Mutating a nanobody against an ABM domain-containing protein

The target is an ABM domain-containing protein from Hyphomicrobiales: MQSKVIELVSFSLKPSADPGAFLSDNAAVEAFCRGQEGFVSRRLSRDDNGGWVDCVEWESMEAAQAAAKAIGKAEGVGPWLAAIDMDGLAMRHLTVQAAL

The starting nanobody, numbered sequentially along its chain: QVQLVESGGGLVQAGGSLRLSCAASGFDDDGYLMYWYRQAPGKEREWVAAINEKFNKTEYADSVKGRFTISRDNAKNTVYLQMNSLKPEDTAVYYCYVFDGGPYWGQGTQVTVSA

Structure prediction before any mutation:
Amino acid sequence: MQSKVIELVSFSLKPSADPGAFLSDNAAVEAFCRGQEGFVSRRLSRDDNGGWVDCVEWESMEAAQAAAKAIGKAEGVGPWLAAIDMDGLAMRHLTVQAAL
Amino acid sequence: QVQLVESGGGLVQAGGSLRLSCAASGFDDDGYLMYWYRQAPGKEREWVAAINEKFNKTEYADSVKGRFTISRDNAKNTVYLQMNSLKPEDTAVYYCYVFDGGPYWGQGTQVTVSA
């Protein structure tokens, strides 16, 4: 059985972006994720200082990497991606070592 | 491996024009979402323009709207930034950026606008 992977993406929105619109546009990303082979779960979170974390669990490293290469081409995700300030965006793929 | 090479920077007088190019290679597919950023001396890098060709959309920072135009030549996998009515505050190193399974930055090209 392959080790599960956590994809952890941290970012800020562009100064001109509306967080409410960003959350509304997120529905397209939910549809994208549900359609990806190996998708397990996702939590999109925000801190008090305008920082965002998108935490996604995948069945394998291959699934996580394939999704990361596919998202920019997915139908309907354009507005959601356009709100993100790509400077300072960080992505990590972490192999799960222990879970309850 | 994705590689991005910017060119077209230089010295120009205020009110002048320059056209920057970003030649991209190493994509599995054509890139759909490509960006220009810039960094002025002592400042943080800031977004300038983006092009999403799949959805036929361009976007610009407020500071450059109406003066800068981003475009793409799919046959050459090259993105352009046409910069008109240049101002001294446009002086910066200009970077091409793409996210394709991860972040990729070019080396930058210097644009200097004299008063």

All structures and binding outcomes here are computed predictions, not measurements.

What does G101P, in the binder's CDR3, do?

Result: The predicted effect is strongly negative. Gly101 lies lightly against the target's Ala68, Lys69 and Met91, and with proline the model cannot place the binder reliably. This spot may need glycine's small size or flexible backbone.

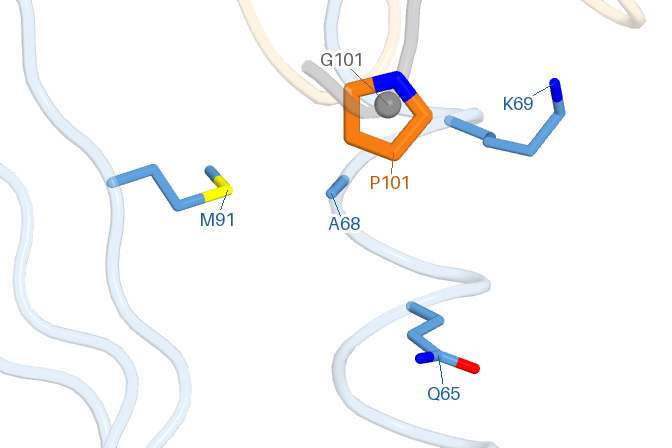
G101P overlaid on the parent's pose near target Gln65, Ala68, Lys69 and Met91, with the old side chain gray, the new orange and the target blue. The close-ups each come from a single predicted structure, whose polar contacts are dashed; a bond that most other predictions lack is treated as absent in the text.

How does G101R fare at the same position?

Result: It ranks far lower, again without a dependable pose. Arginine lacks proline's rigid ring, so the common problem may be limited room beside the target helix bearing Ala68.

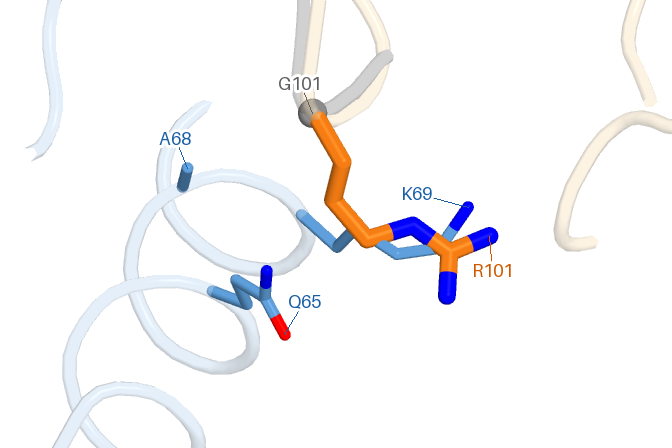
G101R overlaid on the parent's pose near target Gln65, Ala68 and Lys69.

What happens with F55E in CDR2?

Result: Predicted affinity is about unchanged. Phe55 rests against the target's Glu75, whereas glutamate hydrogen-bonds to the backbone of target Gly76. Binder Gly101 also gains a backbone hydrogen bond to target Ala68. The new bonds may offset the lost packing, and the parent sequence stays.

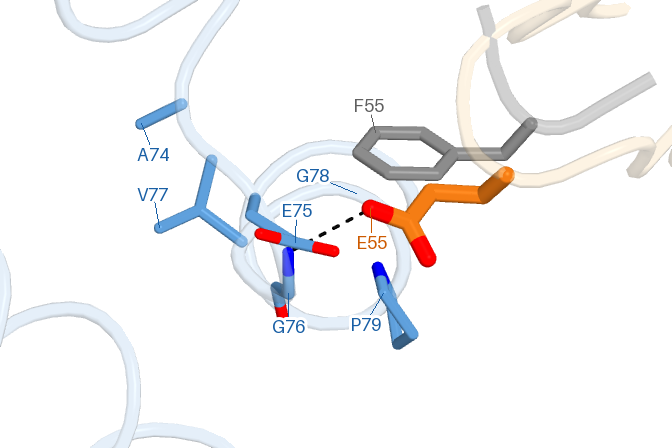
F55E beside the target stretch from Ala74 to Pro79.

How does D29I, in CDR1, compare?

Result: It ranks about level and is not kept. Asp29's salt bridge to target Lys73 goes, and isoleucine finds no lasting partner. Binder Asp28, Tyr37 and Lys54 also lose contacts, while Gly101 gains the bond to target Ala68. The bridge appears dispensable, as exposed charge pairs often are.

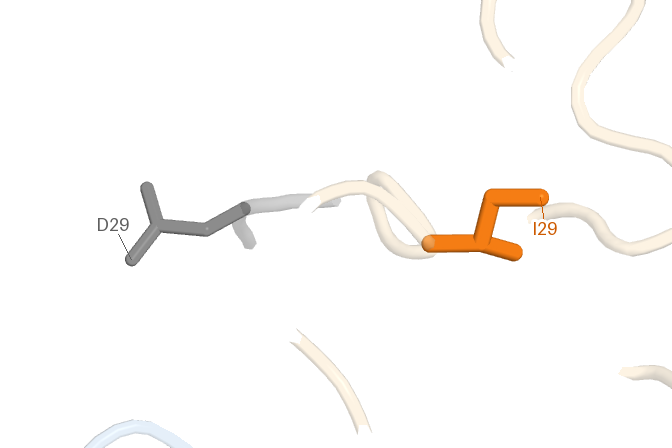
D29I, with the old binder overlaid on the new pose and no target residue near enough to draw.

What about D28F together with G101S?

Result: The calculation strongly disfavors the pair, and the binding pose becomes uncertain. Phenylalanine cannot form Asp28's salt bridge to target Lys69, and serine adds a side chain at 101. The earlier Gly101 designs make serine a suspect, but neither mutation is tested alone.

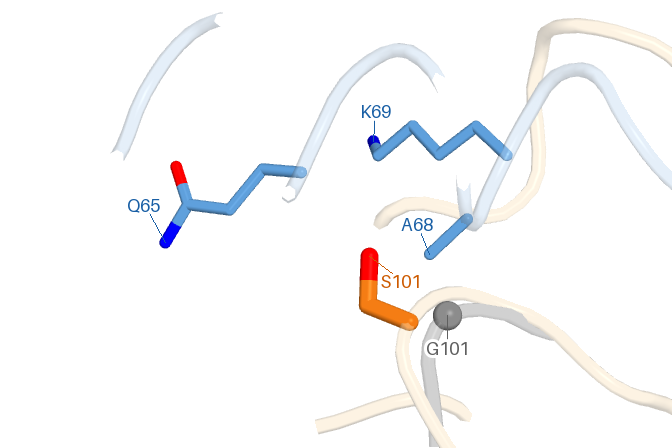
G101S near target Gln65, Ala68 and Lys69.

What follows from combining Y97G and D100Y in CDR3?

Result: Predicted affinity increases, and this design becomes the parent sequence. Glycine gives up Tyr97's contact with target Met86, but binder Phe99 and Trp105 now meet that methionine, and Pro103 meets target Leu89. Tyr100 lies against target Lys69, replacing Asp100's salt bridge.

Asp28's bridge, Tyr37's bond to the target Asp87 backbone and Phe99's contact with target Met91 are lost. Nonpolar packing may outweigh these losses, though neither mutation can take the credit alone.

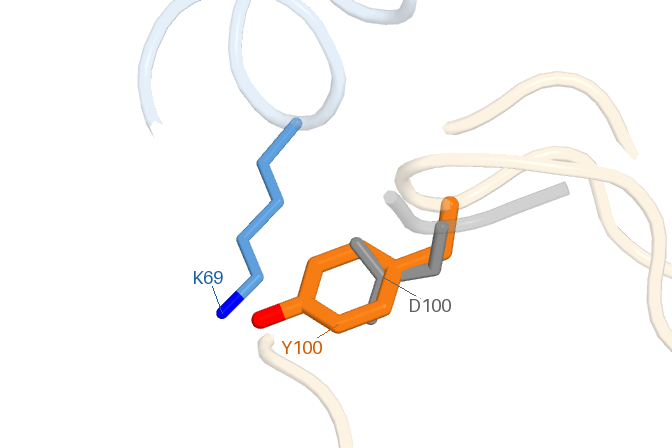
D100Y beside target Lys69.

What does Y35K do in CDR1?

Result: By the model, this design is far less likely to bind, and it has no reliable pose. Tyr35 lies against target Met86. An aromatic ring suits methionine, whereas lysine probably brings an unpaired charge into nonpolar surroundings.

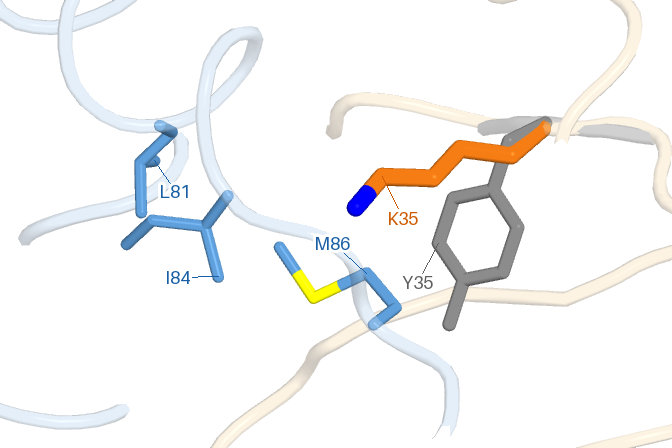
Y35K overlaid on the parent's pose near target Leu81, Ile84 and Met86.

How does Y100T compare with the parent sequence?

Result: The ranking hardly moves, and Tyr100 stays. The shorter threonine loses steady contact with target Lys69, which suggests that the ring's packing contributes little in this parent.

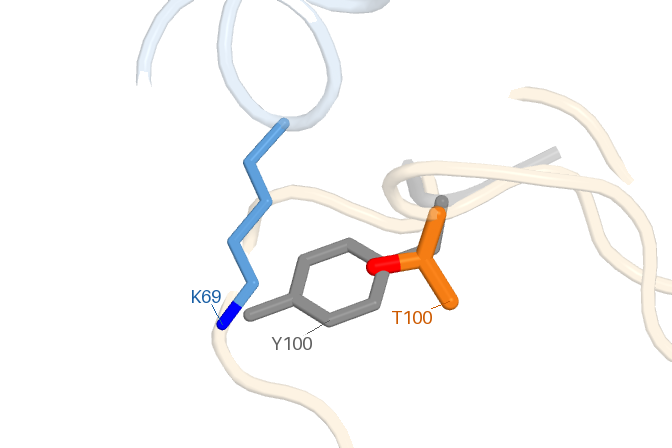
Y100T beside target Lys69.

What happens when D30V and L33D are made together in CDR1?

Result: Predicted affinity decreases sharply. Asp30 forms a salt bridge with target Lys73 in this parent, and valine only grazes that lysine. Leu33 sits against target Leu81, while aspartate merely brushes Gly78 and Leu81. Binder Lys54 also loses target Lys73, though Phe99 regains target Met91. Placing a charge beside leucine is plausibly costly, but either mutation could be responsible.

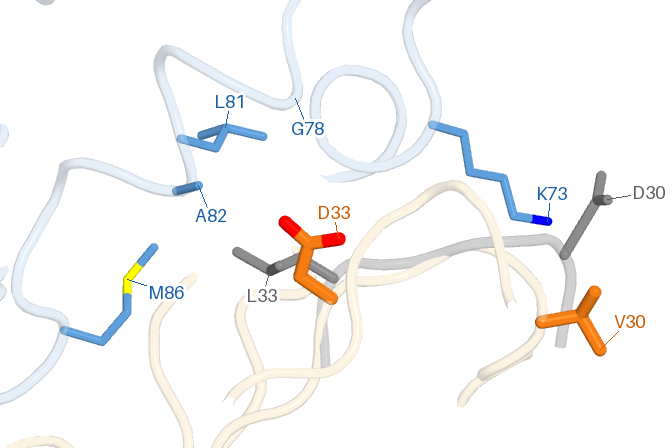
L33D and D30V with target Lys73, Gly78, Leu81, Ala82 and Met86.

And L33M on its own?

Result: The predicted effect is strongly negative, with no settled placement of the binder. Methionine is also nonpolar, so the fit against target Leu81 may depend on leucine's branched shape.

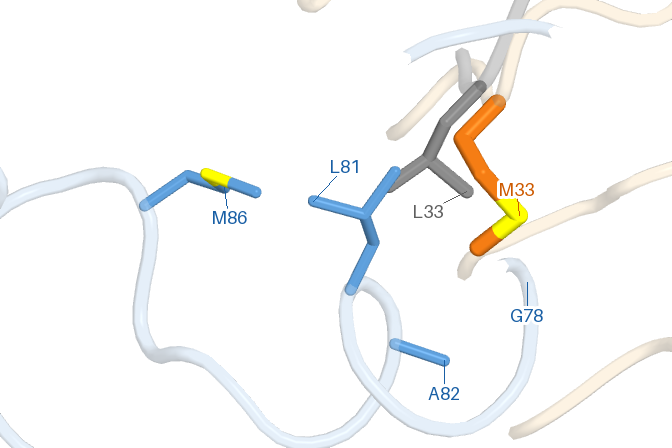
L33M overlaid on the parent's pose near target Gly78, Leu81, Ala82 and Met86.

What is the effect of P103D in CDR3?

Result: The calculation shows no clear preference, so Pro103 remains. Aspartate still lies against target Leu89, suggesting a tolerant position. Binder Phe99 trades target Met86 for Met91, and Trp105 loses target Asp87.

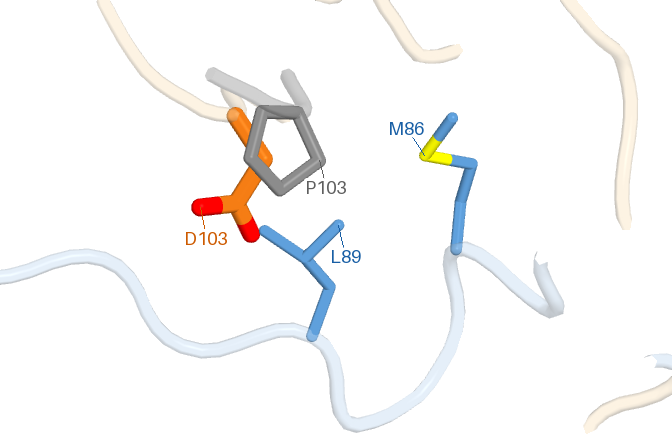
P103D near target Met86 and Leu89.

How does E53T, in CDR2, fare?

Result: It ranks higher and is carried forward. Neither glutamate nor threonine holds a steady contact with the target. However, neighboring Asn52 gains a hydrogen bond to the backbone of target Gly72, and Phe99 shifts from target Met86 to Met91. The benefit may be indirect, through how the loop sits.

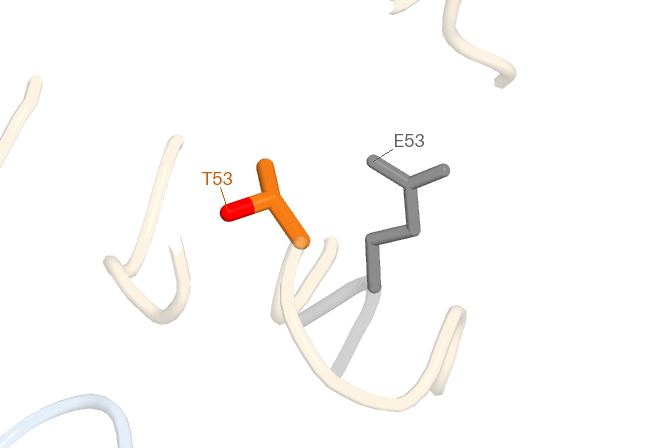
E53T, with the old binder overlaid on the new pose and no target residue near enough to draw.

What do N52K in CDR2 and Y100F in CDR3 do together?

Result: The pair is strongly disfavored by the calculation. Yet Lys52 keeps the bond to the target Gly72 backbone, and Phe100 still rests on target Lys69, so the contacts do not explain the drop. A new positive charge near target Lys73 is one untested possibility.

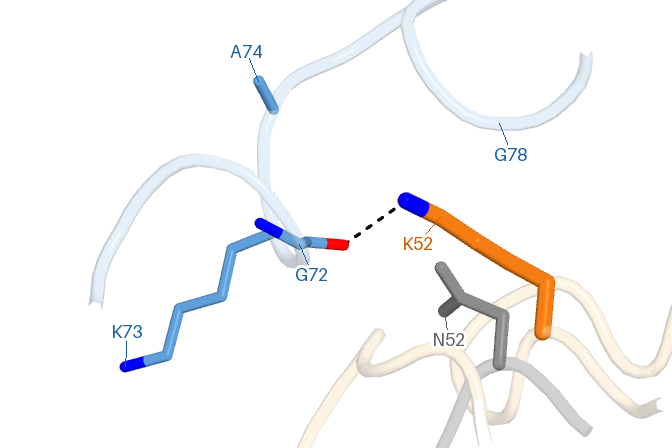
N52K near target Gly72, Lys73, Ala74 and Gly78.

What about Y32H in CDR1?

Result: Predicted affinity stays much the same, and the mutation is not adopted. Tyr32 only skims target Gly72, histidine makes no stable contact, and binder Asp29 loses its bridge to target Lys73. Both interactions appear to matter little.

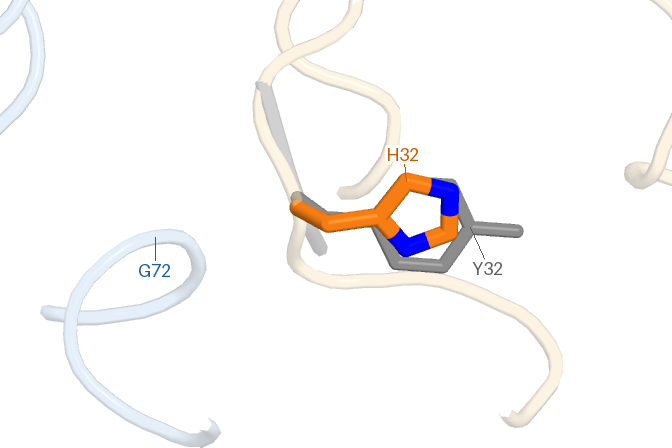
Y32H near target Gly72.

How does F99H, in CDR3, compare?

Result: The model finds this design much less likely to bind and cannot settle on a pose. Phe99 nestles against Ile71 on a target helix and Met91 on a strand. Histidine keeps a ring but is smaller and more polar, probably a poor match for this hydrophobic patch.

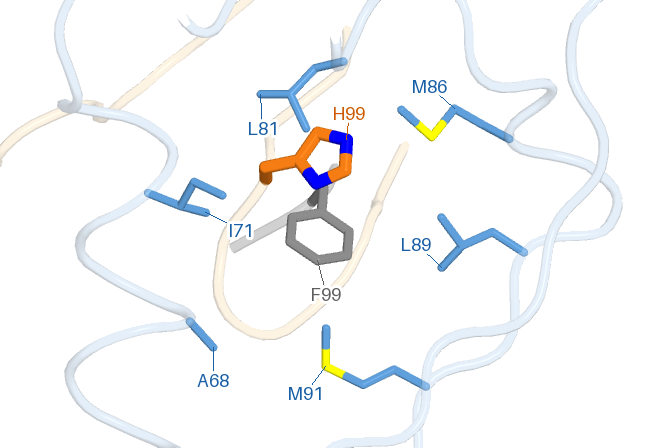
F99H with target Ala68, Ile71, Leu81, Met86, Leu89 and Met91.

What does K57L do in CDR2?

Result: The predicted effect is positive, and Leu57 joins the parent sequence. Neither side chain touches the target consistently, so the contacts offer no explanation for the gain.

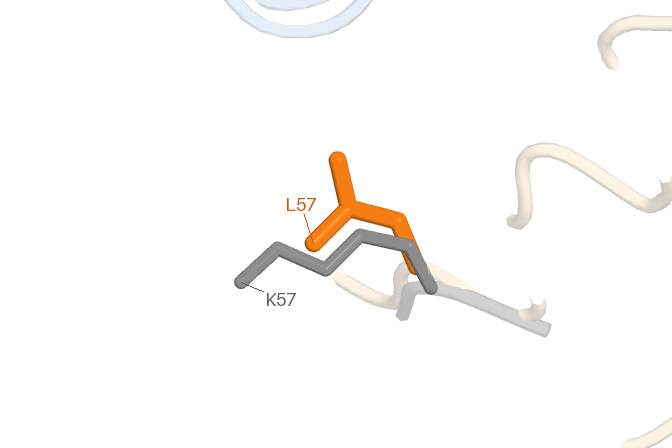
K57L, with no target residue near enough to draw.

What happens with F99A?

Result: It ranks far below the parent sequence. Here Phe99 contacts target Ile71, Met86 and Met91, whereas alanine just grazes Met86. Binder Lys54 also loses target Lys73. Taken with F99H, this suggests that the position needs both bulk and a nonpolar surface.

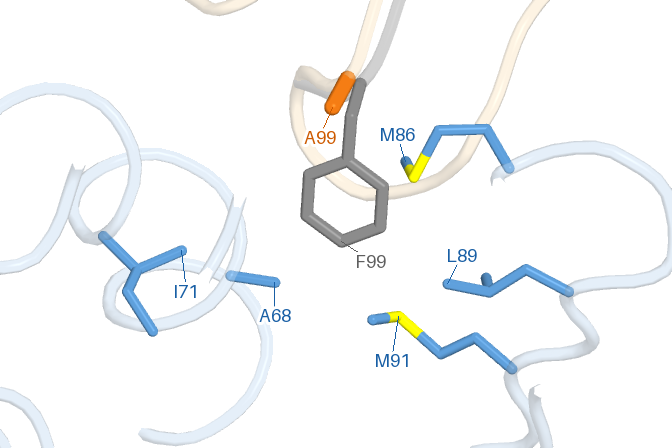
F99A with target Ala68, Ile71, Met86, Leu89 and Met91.

The best design carries E53T, K57L, Y97G and D100Y, and ranks far above the start, with a confidently predicted interface: QVQLVESGGGLVQAGGSLRLSCAASGFDDDGYLMYWYRQAPGKEREWVAAINTKFNLTEYADSVKGRFTISRDNAKNTVYLQMNSLKPEDTAVYYCGVFYGGPYWGQGTQVTVSA

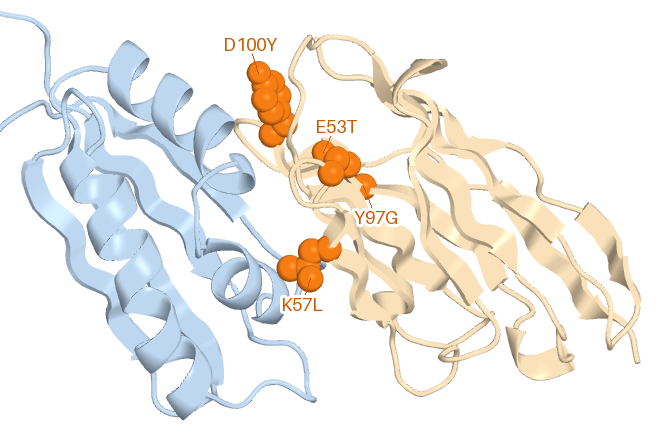
The final complex, with the target pale blue, the binder pale orange and the mutated side chains as orange spheres.

For this target, the predictions favor covering its hydrophobic residues with well-fitted nonpolar side chains. Binder Phe99 spans target Ile71, Met86 and Met91, with Tyr35 and Trp105 also meeting Met86. They favor leucine at binder position 33 and glycine at 101, whose backbone bonds to target Ala68.

Polar contacts surround this patch. Binder Asn52 bonds to the backbone of target Gly72, Tyr37 to target Asp85 and the Met86 and Asp87 backbone, and Arg45 pairs with target Asp87. None of these binder residues is mutated alone, so their importance is inferred from the model's structure.

The calculation favors Gly97 with Tyr100 as a pair, plus Thr53 and Leu57 away from direct contact. It tolerates the single mutations tried at 29, 32, 55, 100 and 103, and salt bridges to target Lys69 and Lys73 often appear expendable. It disfavors a smaller or more polar residue at 99, lysine at 35, and replacing Leu33 or Gly101.